Tuning a nanobody against a DUF6388 family protein

How do you grip a mostly helical surface where leucines and isoleucines lie among acidic and other polar side chains? A binder has to cover the greasy parts without burying charges that have no partner. That is the problem at this site on a DUF6388 family protein from Pantoea eucalypti. All structures and binding effects here are computed, and none comes from an experiment.

Target sequence: MTKKELNYIELGIEEFKKHHPSLVEGLASRAKNEADSLGLGVQEYHEHLILNAYTDKLSKEGIQNILEYHVTKYEKNPVRAREVITEYHKGQADALGMSWEEYKILNRF

Starting nanobody: QVQLVESGGALVQPGGSLRLSCAASGFDLFLSISRWYRQAPGKEREWVAGMSFLSGSTSYEDSVKGRFTISRDDARNTVYLQMNSLKPEDTAVYYCNVLKDKNYWGQGTQVTVSS

Modelled complex:
Amino acid sequence: MTKKELNYIELGIEEFKKHHPSLVEGLASRAKNEADSLGLGVQEYHEHLILNAYTDKLSKEGIQNILEYHVTKYEKNPVRAREVITEYHKGQADALGMSWEEYKILNRF
Amino acid sequence: QVQLVESGGALVQPGGSLRLSCAASGFDLFLSISRWYRQAPGKEREWVAGMSFLSGSTSYEDSVKGRFTISRDDARNTVYLQMNSLKPEDTAVYYCNVLKDKNYWGQGTQVTVSS
């Protein structure tokens, strides 16, 4: 996953944090108490706990592809949104050692 | 249910290379913190390498820095540890660890470096 793709997901995380300030604060206390035993920085673990809470919420709402959801939601230009999603899938094809044409057939593009 | 399965451990000569794999099922690795630990006979389990999704950063224990590389293949939902320039002191059982809602551990894979 590229940095540009992560930026769309980070927008969703920031919106989630803005709308759930009590949850974010409660997770900060948990992170402070637990991070050392896990070998993590407090801030790093806090951000991980927020991510888990957010992705659990999305899962309960039936969202299956987190990247496509966020690109669709936050990229206002639909042509650009399709390009971002296509670039992601081309990267997946490369990681699998597939040609783009094989990947498209198997994933119904 | 989260499951982690390590593979790739073998007997190698000093200076050799191995690649360990940790295949995950039950969640996406890209949303988690992935780590490798090792345990030599009669010693405590020690952290070796880590990879965080949010920071995108990798980190290594000093004795493996420059020789070991942690990486991730999101399409295969797999974490790797590439081990180069292996030394007898690298002999251990290597464990995959993934932090999601809690710590998940694999069963371990044996690496033996013997002259």

Numbering runs sequentially along each chain, with no antibody scheme. Swapped residues always belong to the binder, and the residues they touch belong to the target. Each variant is built on and compared with the reference, the best design up to that point.

The first variant has aspartate in place of Ser52, a CDR2 residue that grazes the target's Glu44. Judged against the starting design, its predicted hold is looser. No reliable pose emerges, so repulsion between the two acids is only a plausible explanation.

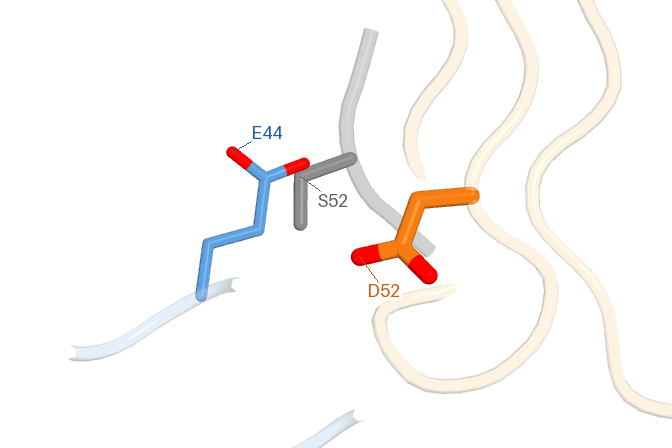
Aspartate in place of Ser52 near Glu44, with the old side chain gray, the new one orange and the target blue. Only one of the repeated predictions is pictured each time, with dashes for its possible hydrogen bonds; some don't hold up in repeat predictions, and the text doesn't count them.

Next comes proline in place of Asn103, which sits in CDR3 and brushes the target's Leu38. Under this swap, the modelled interface becomes much stronger, and the variant is the new reference. Proline rests against Leu38, while the binder's framework gains contacts through Asp74, with the target's Tyr88 and Gln92, and Arg76, with its Leu106 backbone. The ring probably suits a leucine neighbour and may also stiffen the loop.

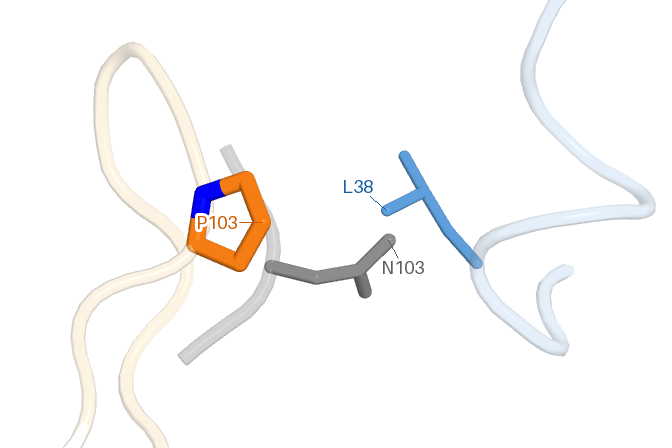
Proline in place of Asn103, beside the target's Leu38.

Also in CDR3, take glutamate in place of Asp101, whose backbone hydrogen-bonds to the target's Arg30. Once glutamate is in, the binder is predicted to bind about as before, so the reference stays. The new residue only skims Arg30 and Asn52, suggesting that a longer acid finds nothing useful.

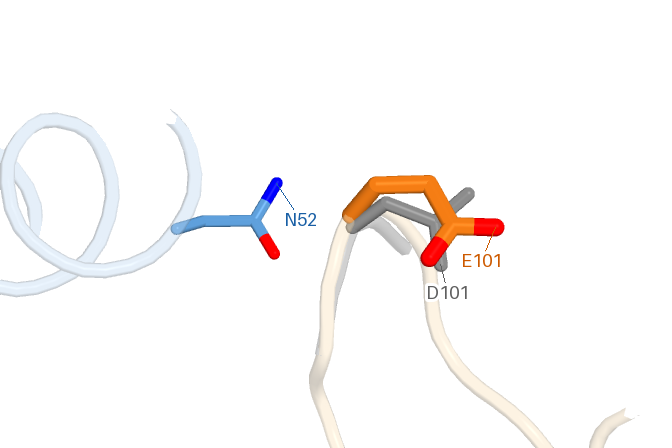
Glutamate in place of Asp101, with the target's Asn52.

In CDR1, one variant combines tryptophan in place of Asp28, which grazes the target's Ile66, with tyrosine in place of Leu31, which lies against Leu51 and Thr55. The binder bearing both is expected to engage far less tightly than the reference. Tryptophan reaches Gln64 and Ile66, and tyrosine adds Ile66, but the binder's Leu54, Asp74 and Arg76 lose contacts. The added bulk may disturb the overall seating.

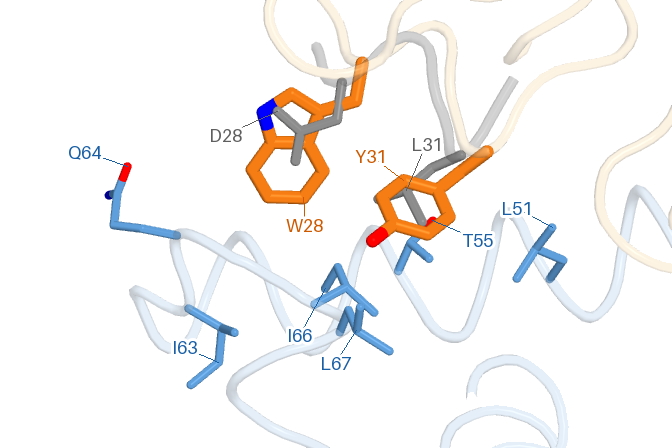
Tryptophan in place of Asp28 and tyrosine in place of Leu31, near the target's Leu51, Thr55, Gln64 and Ile66.

CDR3's Leu99 nestles against the target's Leu38, Tyr45 and His48, and its backbone hydrogen-bonds to His48. Introduce aspartate in place of Leu99 and leucine in place of Asp101, the Arg30 contact, and you get a large predicted decline. The pose is too uncertain to read. A charge in that greasy spot looks costly, though either swap could be responsible.

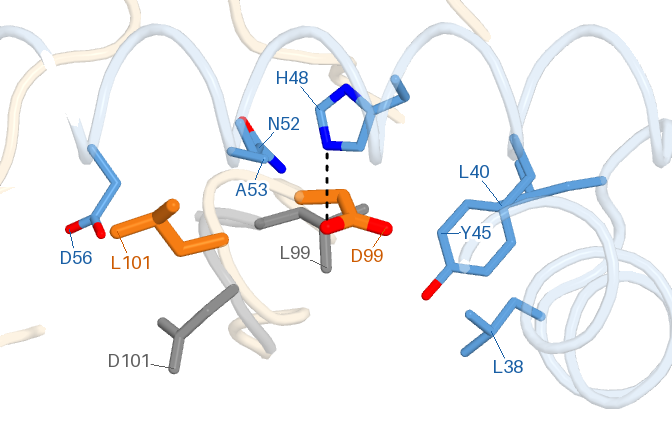
Aspartate in place of Leu99 and leucine in place of Asp101, near the target's Leu38, Tyr45, His48 and Asp56.

Another pairing is arginine in place of that same Asp101 and leucine in place of Thr58, a CDR2 residue without lasting target contact. Introducing them increases the predicted affinity, and both carry forward. The pose shifts and Arg101 forms a salt bridge with the target's Asp56, while Leu58 still finds no steady partner. The charge pairing is the likelier cause, but it is not tested alone.

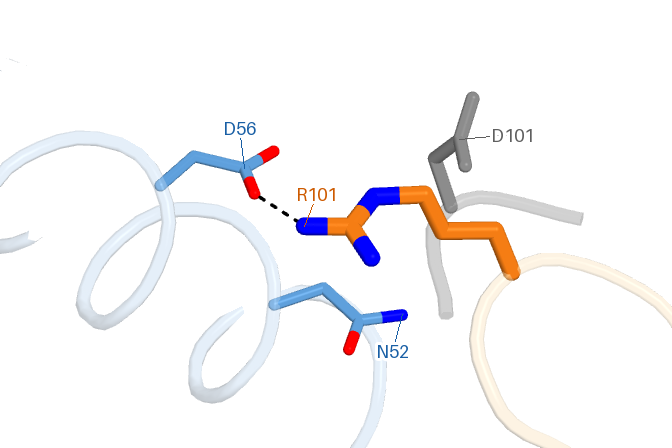
Arginine in place of Asp101, with the target's Asn52 and Asp56.

Now take serine in place of CDR1's Arg35, which hydrogen-bonds to the target's Leu38 backbone, and asparagine in place of CDR3's Lys100, whose backbone bonds to His48 and Asn52. Against the reference, the computed hold is looser. The pose moves and those bonds disappear, leaving serine faintly touching Glu44 and asparagine His48. Losing these anchors, or positive charge near an acidic surface, could explain it.

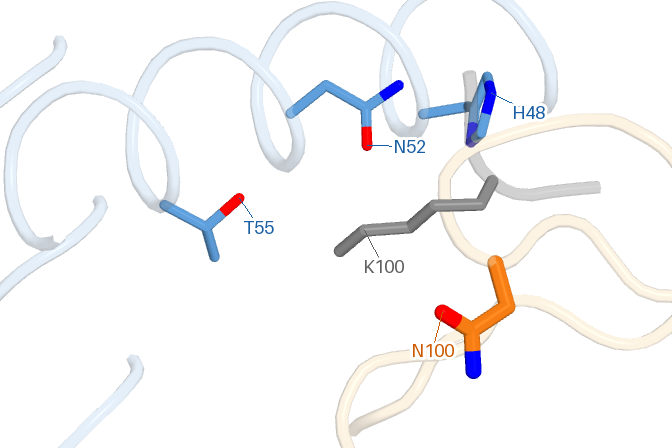
Asparagine in place of Lys100, near the target's His48, Asn52 and Thr55.

CDR1's Ile33 sits against the target's Leu40 and His48. With tryptophan in place of Ile33, the modelled interface becomes much weaker. The ring keeps His48 but trades Leu40 for Glu44 and Glu47, and the binder's Leu31 loses Thr55. It is probably too big for the space isoleucine fills.

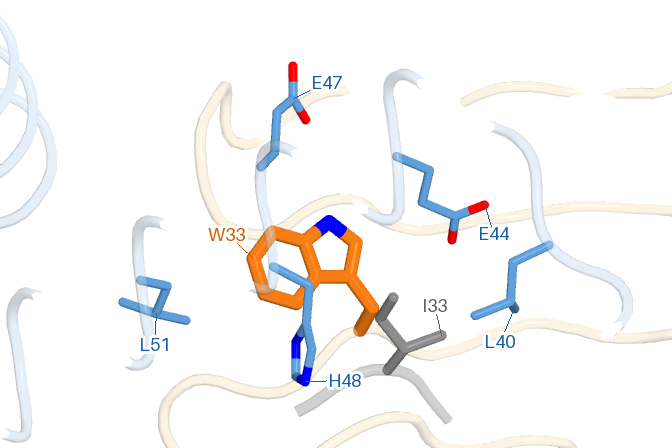
Tryptophan in place of Ile33, among the target's Leu40, Glu44, Glu47 and His48.

The next variant has alanine in place of Ser34, a CDR1 residue with no steady contact, and phenylalanine in place of CDR2's Leu54, which leans on the target's Glu10. Once both are in, predicted binding is looser. Alanine gains no partner, phenylalanine moves over to Ile13, and the binder's Phe53 loses Leu51. The contacts do not show which swap is responsible.

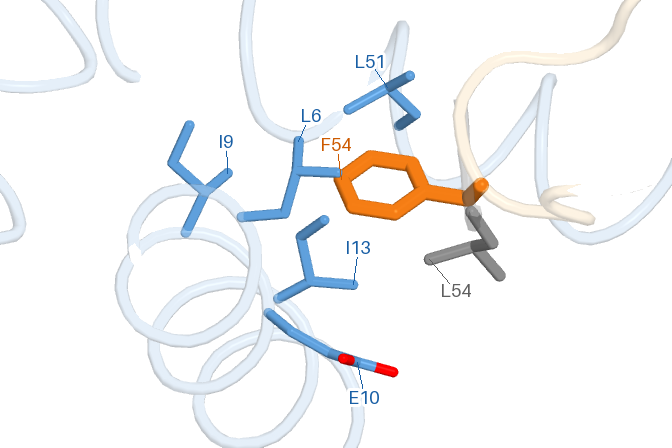
Phenylalanine in place of Leu54, near the target's Glu10, Ile13 and Leu51.

Phenylalanine in place of Leu54 is also paired with alanine in place of Leu31, which now covers the target's Leu51, Thr55 and Ile66. This binder is expected to engage less tightly than the reference. Phenylalanine touches both Glu10 and Ile13, but alanine keeps only Leu51, and the binder's Leu99 loses its backbone bond to His48. Alanine seems too small for its patch.

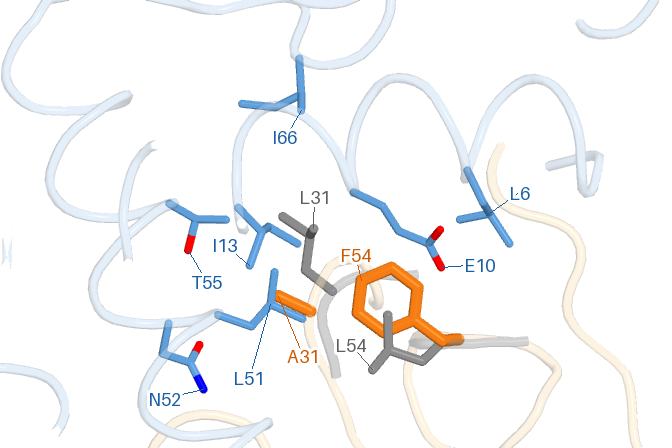
Alanine in place of Leu31 and phenylalanine in place of Leu54, with the target's Glu10, Ile13, Leu51, Thr55 and Ile66.

Put tyrosine in place of Leu99, currently against the target's Tyr45 and His48, and you get a steep drop in predicted binding. Tyrosine adds Leu38 and Leu40, yet its backbone bond to His48 goes, as does the bond from the binder's Arg35 to Leu38. The ring apparently gains surface at the expense of hydrogen-bond geometry.

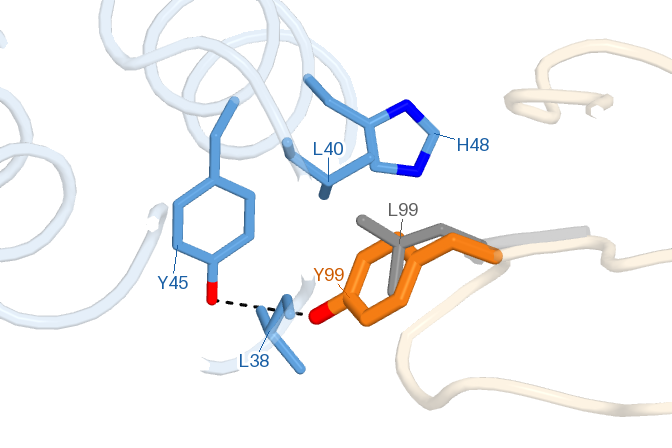
Tyrosine in place of Leu99, among the target's Leu38, Leu40, Tyr45 and His48.

CDR1's Ser32 only brushes the target's His48. Introducing histidine in place of Ser32 sharply decreases the computed affinity. Histidine makes just glancing contact with His48 and Asn52, while the binder's Leu31 comes off Leu51, which suggests there is little room here.

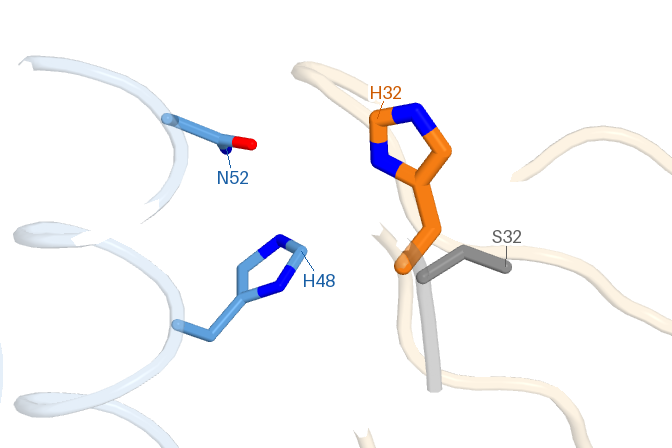
Histidine in place of Ser32, near the target's His48 and Asn52.

Back in CDR3, asparagine in place of Leu99 and tyrosine in place of Arg101 alter the residues facing the target's Tyr45 and His48, and its Asp56, respectively. Compared with the reference, the predicted hold is far looser. There is no trustworthy pose, but giving up a hydrophobic side chain and a salt bridge together is a plausible cause.

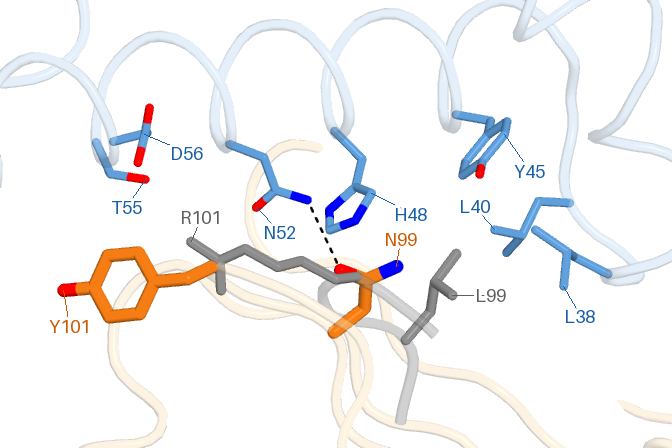
Asparagine in place of Leu99 and tyrosine in place of Arg101, near the target's Tyr45, His48 and Asp56.

Then comes histidine in place of Arg101, the partner of the target's Asp56, with aspartate in place of Ser55, a CDR2 residue lacking steady contact. Under these swaps, the modelled interface becomes much weaker. Histidine, shorter and mostly neutral, loses the salt bridge and merely grazes Asn52. Aspartate finds no partner, and its charge may also count against it.

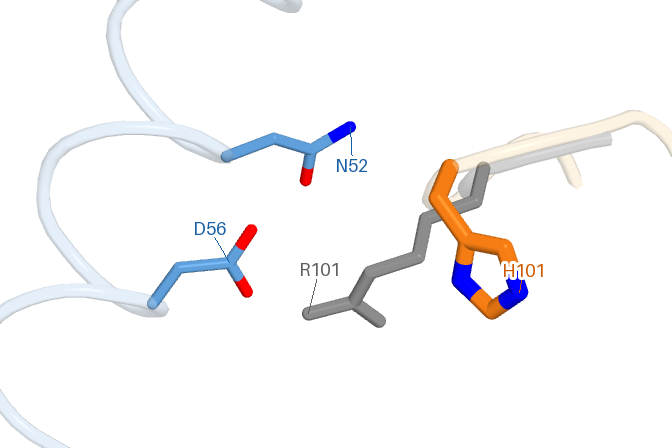
Histidine in place of Arg101, with the target's Asn52 and Asp56.

Glutamine in place of Arg35, which bonds to the target's Leu38 backbone, is combined with tyrosine in place of Leu99, beside Tyr45 and His48. With both in, the binder is predicted to bind far more loosely. Glutamine only skims Gly39 and Leu40. Tyrosine hydrogen-bonds to Tyr45, but the backbone bonds from binder positions 99 and 100 to His48 are lost, consistent with the ring displacing the loop.

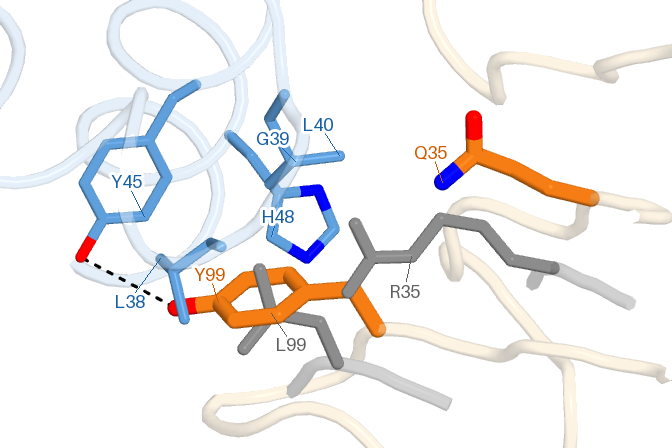
Glutamine in place of Arg35 and tyrosine in place of Leu99, near the target's Leu38, Gly39, Leu40, Tyr45 and His48.

Consider valine in place of Ile33, against the target's Leu40 and His48, plus threonine in place of Lys100, backbone-bonded to His48 and Asn52. This binder is expected to engage much less tightly than the reference. Threonine preserves those bonds, whereas valine no longer reaches Leu40. That points toward valine, although the lost lysine charge could matter too.

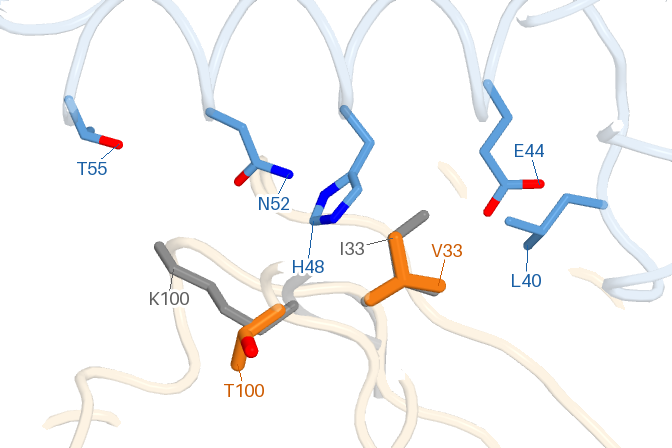
Valine in place of Ile33 and threonine in place of Lys100, with the target's Leu40, His48 and Asn52.

Introduce glutamate in place of Asp28, now without steady contact, and phenylalanine in place of Leu54, against the target's Glu10, and you get a predicted improvement. Both swaps enter the reference. Phenylalanine spans Glu10, Ile13 and Glu47, and the binder's Arg76 gains a salt bridge to Asp94, while Glu28 has no steady partner. Since phenylalanine also appears in two weaker variants, any benefit from it seems to depend on the accompanying swap.

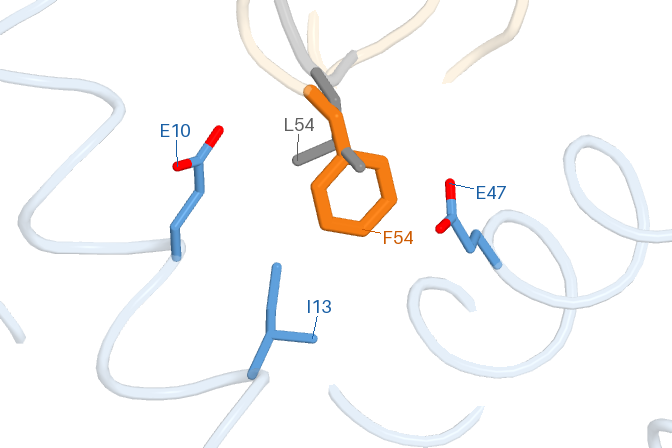
Phenylalanine in place of Leu54, with the target's Glu10, Ile13 and Glu47.

Ile33 now touches the target's Leu40, Glu44 and His48. Introducing valine in place of Ile33 on its own greatly decreases the predicted affinity. Only the His48 contact survives, and the salt bridge from the binder's Arg76 goes as well. With tryptophan also faring badly, this position appears to need a close match in size.

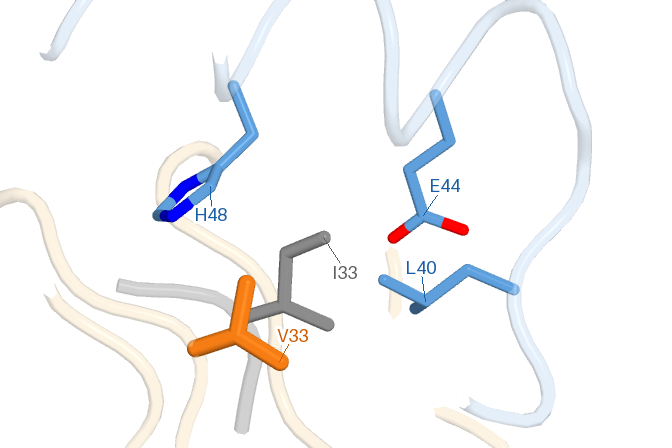
Valine in place of Ile33, near the target's Leu40, Glu44 and His48.

The best design overall carries Glu28, Phe54, Leu58, Arg101 and Pro103. It is predicted to bind far better than the starting nanobody, and its interface is modelled with confidence.

Final sequence: QVQLVESGGALVQPGGSLRLSCAASGFELFLSISRWYRQAPGKEREWVAGMSFFSGSLSYEDSVKGRFTISRDDARNTVYLQMNSLKPEDTAVYYCNVLKRKPYWGQGTQVTVSS

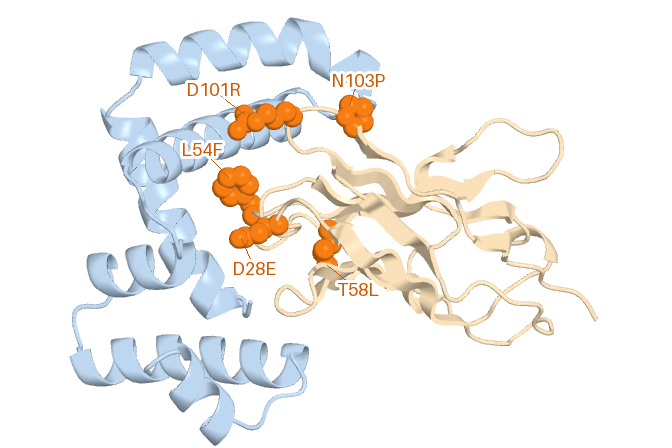
The final complex, with the target pale blue, the binder pale orange and the side chains that differ from the start as orange spheres.

For this target, the predictions favor medium-sized aliphatic side chains at the centre: the binder's Ile33 against Leu40 and His48, Leu99 against Tyr45 and His48, and Leu31 over Leu51, Thr55 and Ile66. Around them, they favor a small residue at binder position 32, proline at 103 and intact backbone bonds from 99 and 100 to the target's His48 and Asn52. Arginines suit the polar partners, with the binder's Arg35 meeting the Leu38 backbone, Arg101 meeting Asp56 and Arg76 meeting Asp94. Aromatics fit at binder positions 53 and 54, over the target helix bearing Glu10 and Ile13, though the case for Phe54 is mixed.

The predictions argue against large rings at binder positions 31 to 33 and 99, shortening Ile33 or Leu31, a polar residue at 99 and an acid at 52. Some of that evidence comes only from paired swaps. Throughout, touching more of the target is a poor trade when it costs the contacts that seat the loops.